# Designing a minibinder against GDP-mannose 4,6-dehydratase

A histidine sits just ahead of a glycine-rich loop in GDP-mannose 4,6-dehydratase from Alphaproteobacteria, our target. Around it lies a site made of a β-strand, several loops and a largely hydrophobic helix face. All structures and binding outcomes here are computed, and none has been checked by experiment.

Target sequence: MALGALAEEGLRCLRLRPFNHTGPGQSEDFVVPAFAAQIARIGRGERPPVLRVGNLEAKRDFLDVRDVVSAYLTMVEQASAFEPGMALNVSSGTAIRIGDILESLVRLAGVDVSIEVDPEKWRPVDIPVSYGDSGRLSALTGWRPLFAFNDTLIAVLNRQVTGIEQF

Starting binder, 86 residues: QDDAEWLDLRLPDGRPVRIEQAAEPPDDDDDDDDDELILRIRFSDGEEFILPVENDADTDDLPRFPFDDYLKRMRRVAAARLRELQ

Predicted complex (target, then binder):
Amino acid sequence: MALGALAEEGLRCLRLRPFNHTGPGQSEDFVVPAFAAQIARIGRGERPPVLRVGNLEAKRDFLDVRDVVSAYLTMVEQASAFEPGMALNVSSGTAIRIGDILESLVRLAGVDVSIEVDPEKWRPVDIPVSYGDSGRLSALTGWRPLFAFNDTLIAVLNRQVTGIEQF
Amino acid sequence: QDDAEWLDLRLPDGRPVRIEQAAEPPDDDDDDDDDELILRIRFSDGEEFILPVENDADTDDLPRFPFDDYLKRMRRVAAARLRELQ
């Protein structure tokens, strides 16, 4: 059923715009678990100590996935308080350089690695900076992020090392 | 094709709620239709909402987690919220 058809049935529509988010168990198609998986393999001696990466200068707004689903639950809980068609960002409000995330993961894992930028992994039209303002969501609901991103990185890395979910 | 496309839970105020994925029709040439998650929220008193979860405005078209993974994480967070109230 199309979104327009649902709205025509008289259903109230509350729109969310989550920015980037990560957590233990996320697919390695995404940058944070991709870095963590390769770092864990290097730490186990399964790979040469070389990371091949794309655009490290991009900046993105990241949340722990638990903060994102907390926002979803908050919206469900308070749905009657929102105007139909309202759109709300779910974000930290700051942008982090991808290279800084990689450096943090390498430091947290304690591995000795070299980093090789692969031009084939760099898209020519990458957006250089992306972040969101979640002030509207916060003002309406009191929602705020509860997890420090460094703790999120630790959890992602630990999942790759141990295979045990820390949720 | 996804089994268990819904989550039944109880909110902190005691209301039972069902959260499920709303279907999108498989139509025409608009190639960005498939990237959006749409949650349909149903309360036992008949009140219903839709909650489209848009992709990141700046980048790619892949959801950060599969739908069933979001439901699993939502269940865990909801349970933790209830335990904190008790």

The binder pairs its fourth strand with target residues R12 to L16, runs a long loop past target H21, and lays its helix against target V69 and L73. Each mutant is compared with the template, the best design so far, and its edits carry forward only if it becomes the new template. Edited residues always belong to the binder.

## The long loop and the helix

What does D61N/P63L do to the loop? D61 has no lasting target contact, and P63 only grazes target F30. Predicted affinity falls sharply, and the mutant has no reliable placement. Such sparse contacts don't explain this, though proline's rigidity or aspartate's charge may help shape the loop.

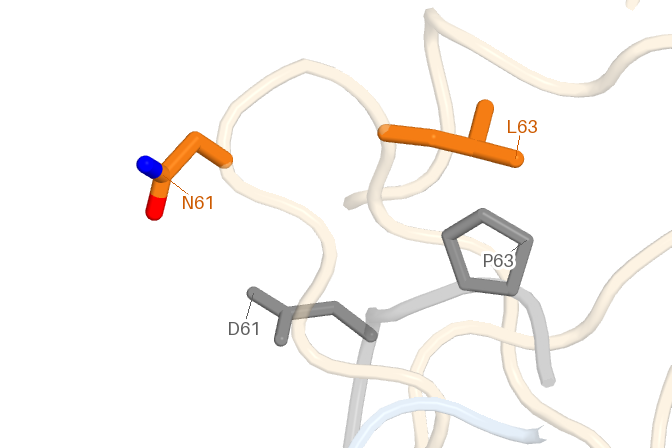
D61N/P63L on the template's pose, with old side chains gray, new ones orange and no target residue (blue in other close-ups) near enough to draw. In every panel, a dashed line is a polar contact in that particular model; only those that persist from model to model count as bonds in the text.

How does D56A/R73Y fare? Loop residue D56 rests on target F19, while R73, in the helix, hydrogen-bonds to the backbone of target P24 and touches target V65 and V69. The pair is predicted to weaken binding. A56 gains a backbone hydrogen bond with target P18, and Y73 spreads over target G23 to Q26. However, the binder shifts and its R64 loses target N20 and H21, so the gains may come at the expense of fit elsewhere.

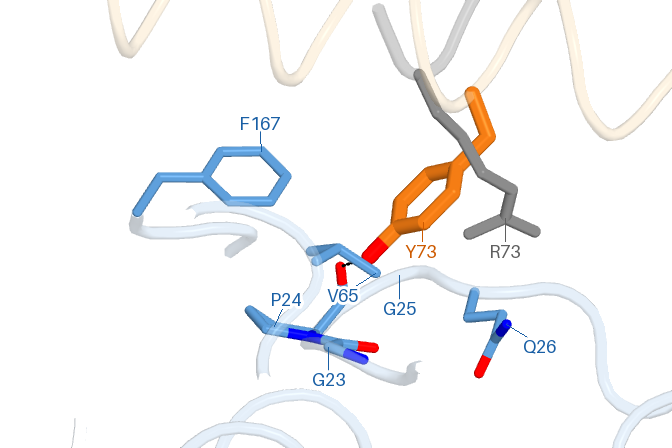
R73Y beside target G23 to Q26, V65 and F167, with the old binder laid onto the new pose.

## The paired strand

What if the same tyrosine comes with a charge reversal, E54R/R73Y? R73 holds the target's P24 backbone, and E54, on strand 4, forms salt bridges with target R15 and R17. Predicted affinity is much lower. R54 keeps the backbone pairing with target L16 but loses the bridges, and the pose shifts. Placing arginine beside arginines probably adds repulsion.

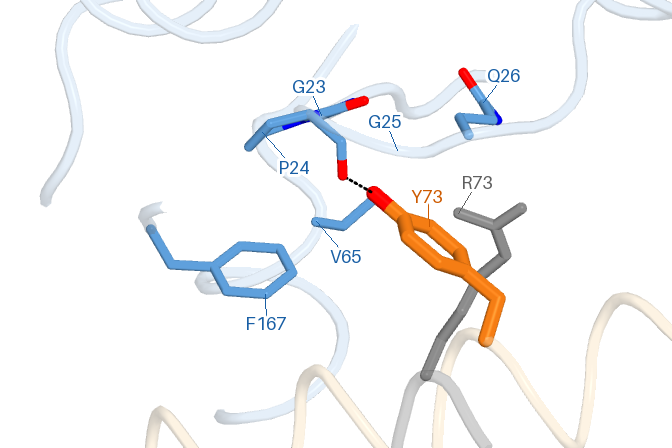
R73Y from the E54R/R73Y mutant near target G23 to Q26, V65 and F167, with the old binder on the new pose.

And what about I50V/E54R? E54 supplies those salt bridges, while I50 lies against target L6 and L11 and pairs its backbone with target R12 and L14. This mutant is computed to be strongly unfavorable, with no dependable pose. Lost charge pairing and a smaller hydrophobic side chain could both contribute.

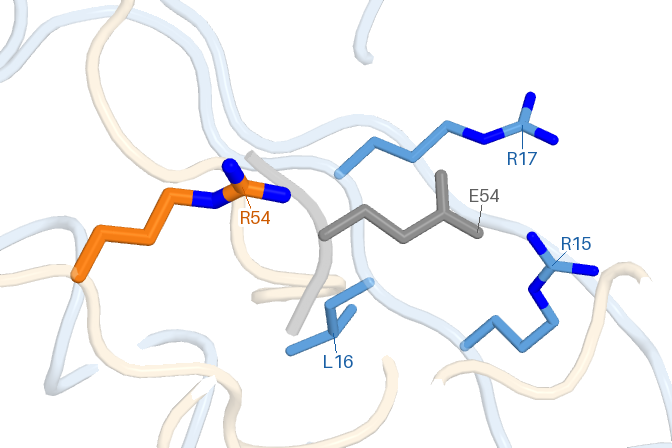
E54R on the template's pose, beside target R15, L16 and R17.

How does the strand respond to F49E/I50F? F49 touches target R12 and A79, and I50 sits against the target's L6 and L11. Predicted affinity drops steeply, and no convincing complex emerges. Glutamate may be poorly suited to a partly nonpolar niche, or phenylalanine may crowd the leucines; the pair cannot tell us which.

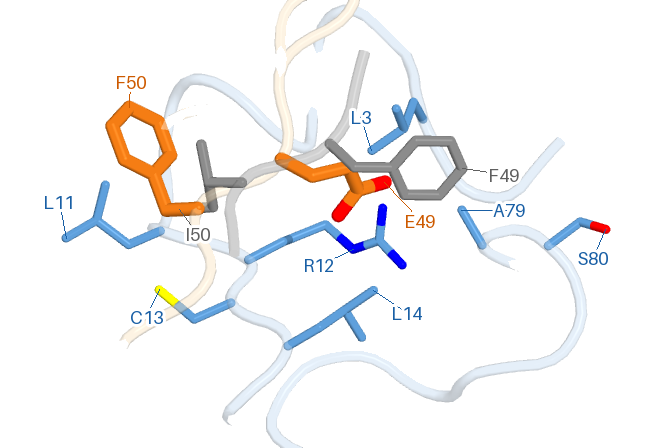
F49E/I50F among target L3, L11 to L14, A79 and S80.

## Phenylalanines and other side chains around the site

Does the loop's F65 need its ring? F65L tests a residue nestled among target H21, T22, Q26 and V65. The edit is predicted to weaken binding greatly. Leucine retains only Q26, the pose moves, and binder R64 loses hydrogen bonds to target N20 and Q26. A broad, flat ring seems to fill this spot in a way leucine cannot.

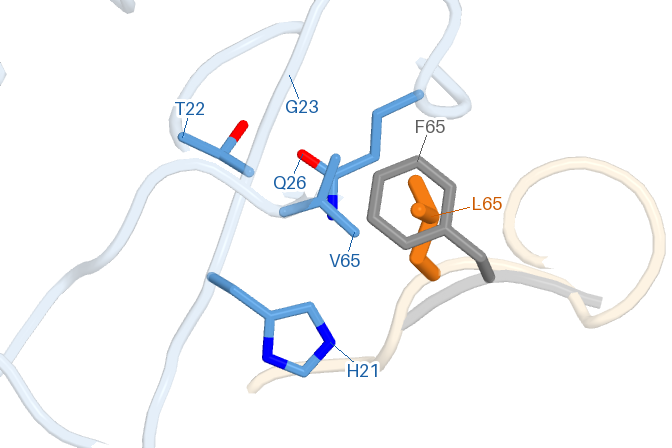
F49's counterpart in the loop, edited as F65L, beside target H21, T22, G23, Q26 and V65.

Does the same question have the same answer on the strand? F49L removes the ring that touches target R12 and A79. Predicted affinity is essentially unchanged, and the template stays. Leucine keeps R12 and trades A79 for target L14, suggesting that nonpolar bulk is enough here.

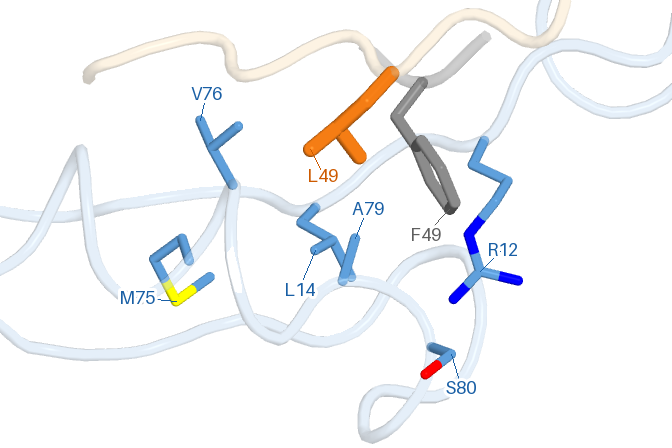
F49L near target R12, L14, M75, V76 and A79.

What comes of F49Y/D56L? It adds a hydroxyl to the ring beside target R12 and A79 and replaces the aspartate on target F19. The combination is computed to be highly unfavorable. Y49 hydrogen-bonds to R12 and L56 reaches target P18, yet binder R64 loses target N20, H21 and Q26. The bulkier residues may displace the loop, but neither can be blamed alone.

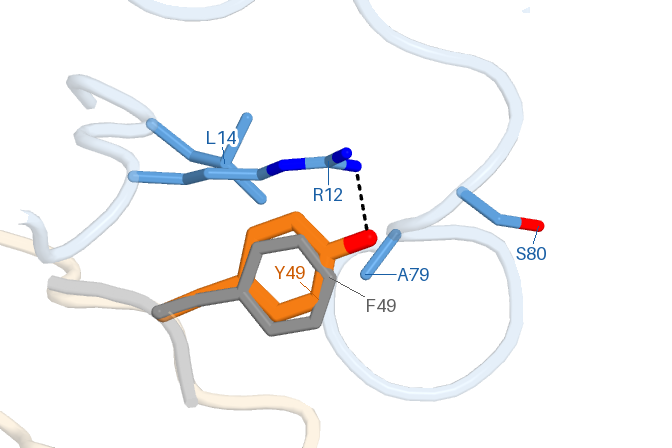
F49Y beside target R12, L14, A79 and S80.

What happens on strand 3 with R40K/F43P? R40 forms a salt bridge with target E9, and F43 just brushes target V76. Predicted affinity is far lower, and the binder finds no trustworthy position. Lysine preserves the charge, so the likelier cause is proline, which lacks the backbone NH used in sheet pairing. That remains an inference.

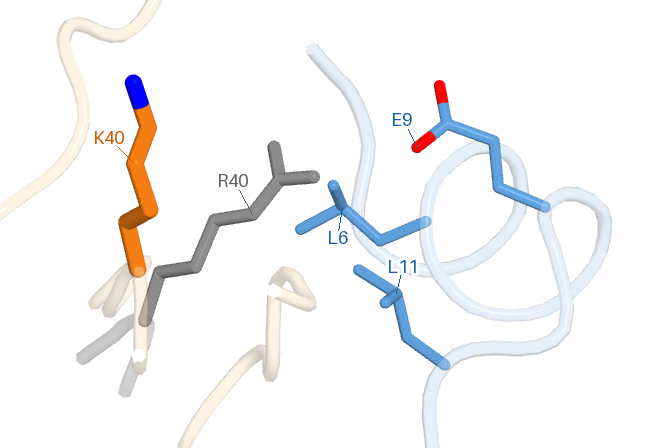
R40K on the template's pose, near target L6, E9 and L11.

How is a hydroxyl received in the loop? F65Y alters the ring lying among target H21, T22, Q26 and V65. Predicted affinity holds steady, so the template keeps F65. Tyrosine retains H21, Q26 and V65 and hydrogen-bonds to the target's G23 backbone. Together with F65L, this suggests that the ring matters more than the extra bond.

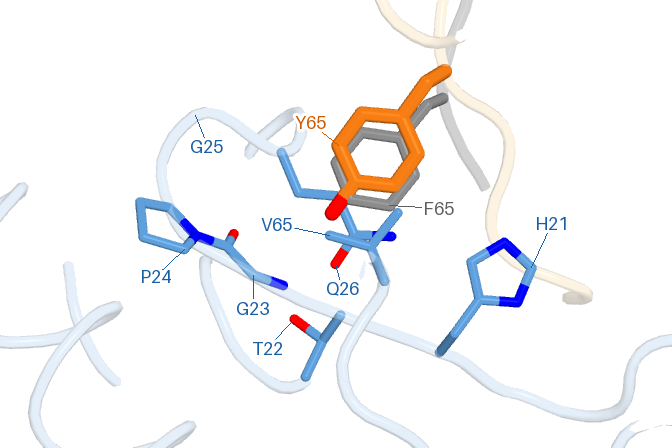
F65Y beside target H21 to Q26 and V65.

What does R73Y do by itself? The arginine binds the target's P24 backbone and touches target V65 and V69. Predicted affinity falls a long way. Tyrosine reaches target G23 to Q26 and F167, but the pose shifts again, pulling binder D58 off target I127 and binder R64 off N20 and H21. The rigid ring apparently fits only if other parts of the binder move.

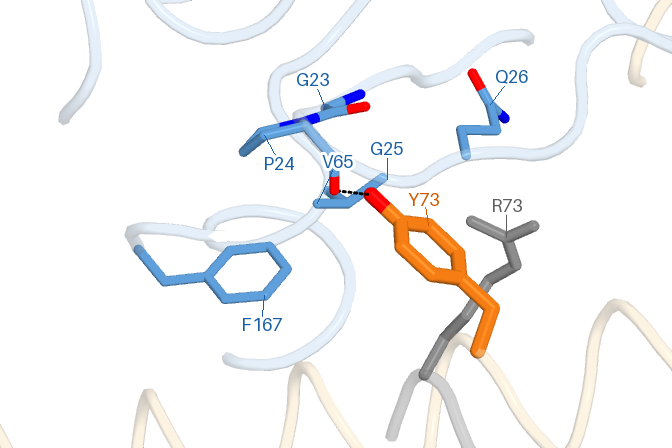
R73Y alone near target G23 to Q26, V65 and F167, with the old binder on the new pose.

## Strand 4 and its exit

What follows from P52V/D56A? P52 touches target L3, C13 and R15 and pairs with the L16 backbone, while D56 rests on target F19. The pair is predicted to strengthen binding and becomes the template. V52 adds a backbone hydrogen bond with target L14, which proline cannot donate. A56 bonds to the target's P18 backbone and touches R17 and F19. More complete strand pairing is the likely reason, though the credit cannot be divided.

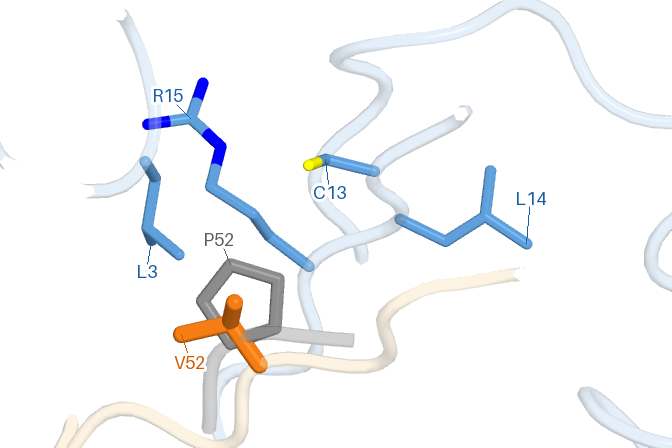
P52V beside target L3, C13, L14 and R15.

How does F49L behave on this template? Once more it replaces the ring by target R12 and A79. Predicted affinity stays about level, and F49 is retained. Leucine touches target R12, L14, V76 and A79, while binder R81 loses its salt bridge to target E77. Either hydrophobic residue appears to serve.

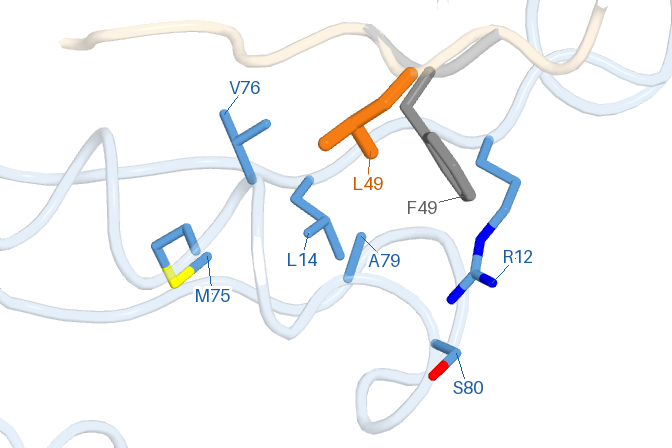
F49L on the P52V/D56A template, near target R12, L14, V76 and A79.

## The helix face

What is the effect of Y70S? This helix tyrosine hydrogen-bonds to target H21 and leans on target Y72. Predicted affinity rises, and the mutant becomes the template. Serine makes no lasting target contact, but binder L37 now reaches Y72 and binder P66 meets target H21 and F30. The loop rearranges: R64 leaves target N20 and H21, and F67 occupies F65's former spot. Removing bulk probably lets these neighbors settle better.

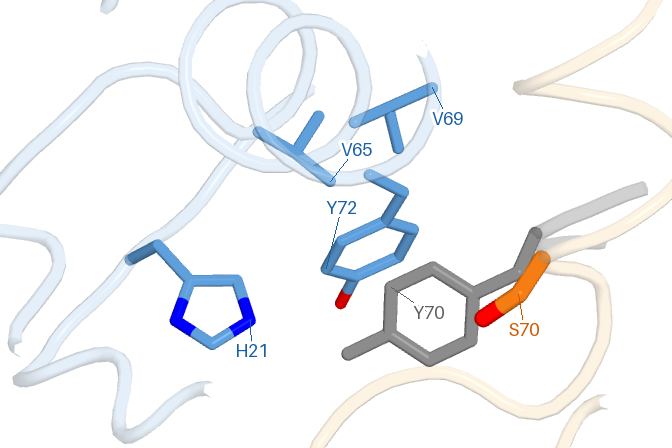
Y70S near target H21, V65, V69 and Y72.

With serine at 70, how does R73Y fare? R73 still bonds to the target's P24 backbone and touches target V65. Predicted affinity is lower. Tyrosine keeps both and adds target V69 and F167, but binder L37 loses target Y72 and binder P66 loses H21. Again, the ring seems to disturb contacts elsewhere.

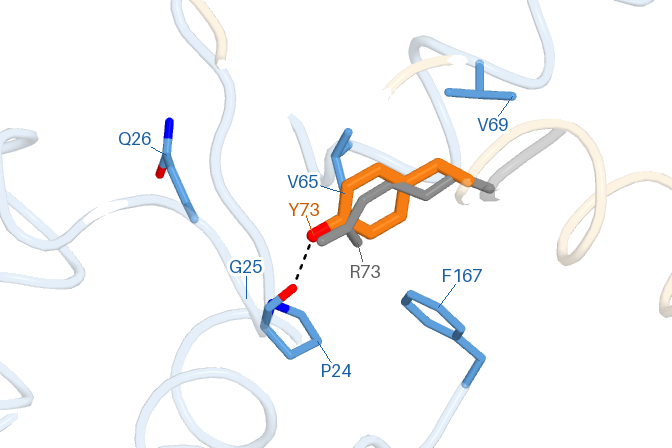
R73Y on the Y70S template, beside target P24 to Q26, V65, V69 and F167.

## What this target wants

The best design overall carries P52V/D56A/Y70S, with a confidently modelled interface and higher predicted affinity than the start.

Final binder: QDDAEWLDLRLPDGRPVRIEQAAEPPDDDDDDDDDELILRIRFSDGEEFILVVENAADTDDLPRFPFDDSLKRMRRVAAARLRELQ

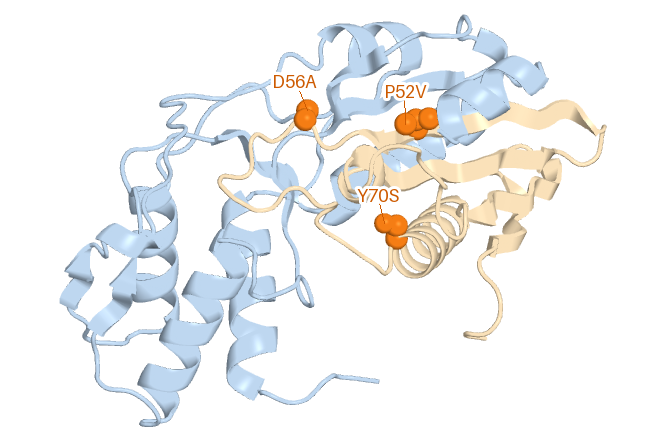
The final complex, target pale blue and binder pale orange, with side chains that differ from the start as orange spheres.

The predictions favor a strand that pairs continuously along target R12 to P18. On the binder, that means phenylalanine or leucine at 49, isoleucine kept at 50, valine at 52 together with alanine at 56, and glutamate at 54 facing target R15.

They also favor an aromatic ring against target H21, Q26 and V65, supplied first by binder F65 and finally by F67. The binder's helix does best with a small residue at 70 and arginine at 73. Its M74 and V77 cover target V69 and L73, and its R81 pairs with target E77, although these positions are never varied.

The predictions argue against tyrosine at 73 and, in the starting loop arrangement, leucine at 65. Arginine at 54, proline at 43 and the edits at 61 and 63 also warrant caution, though each appears only alongside another edit. Extra contacts at one residue are no guarantee of higher predicted affinity, so judge each edit by what happens across the whole interface.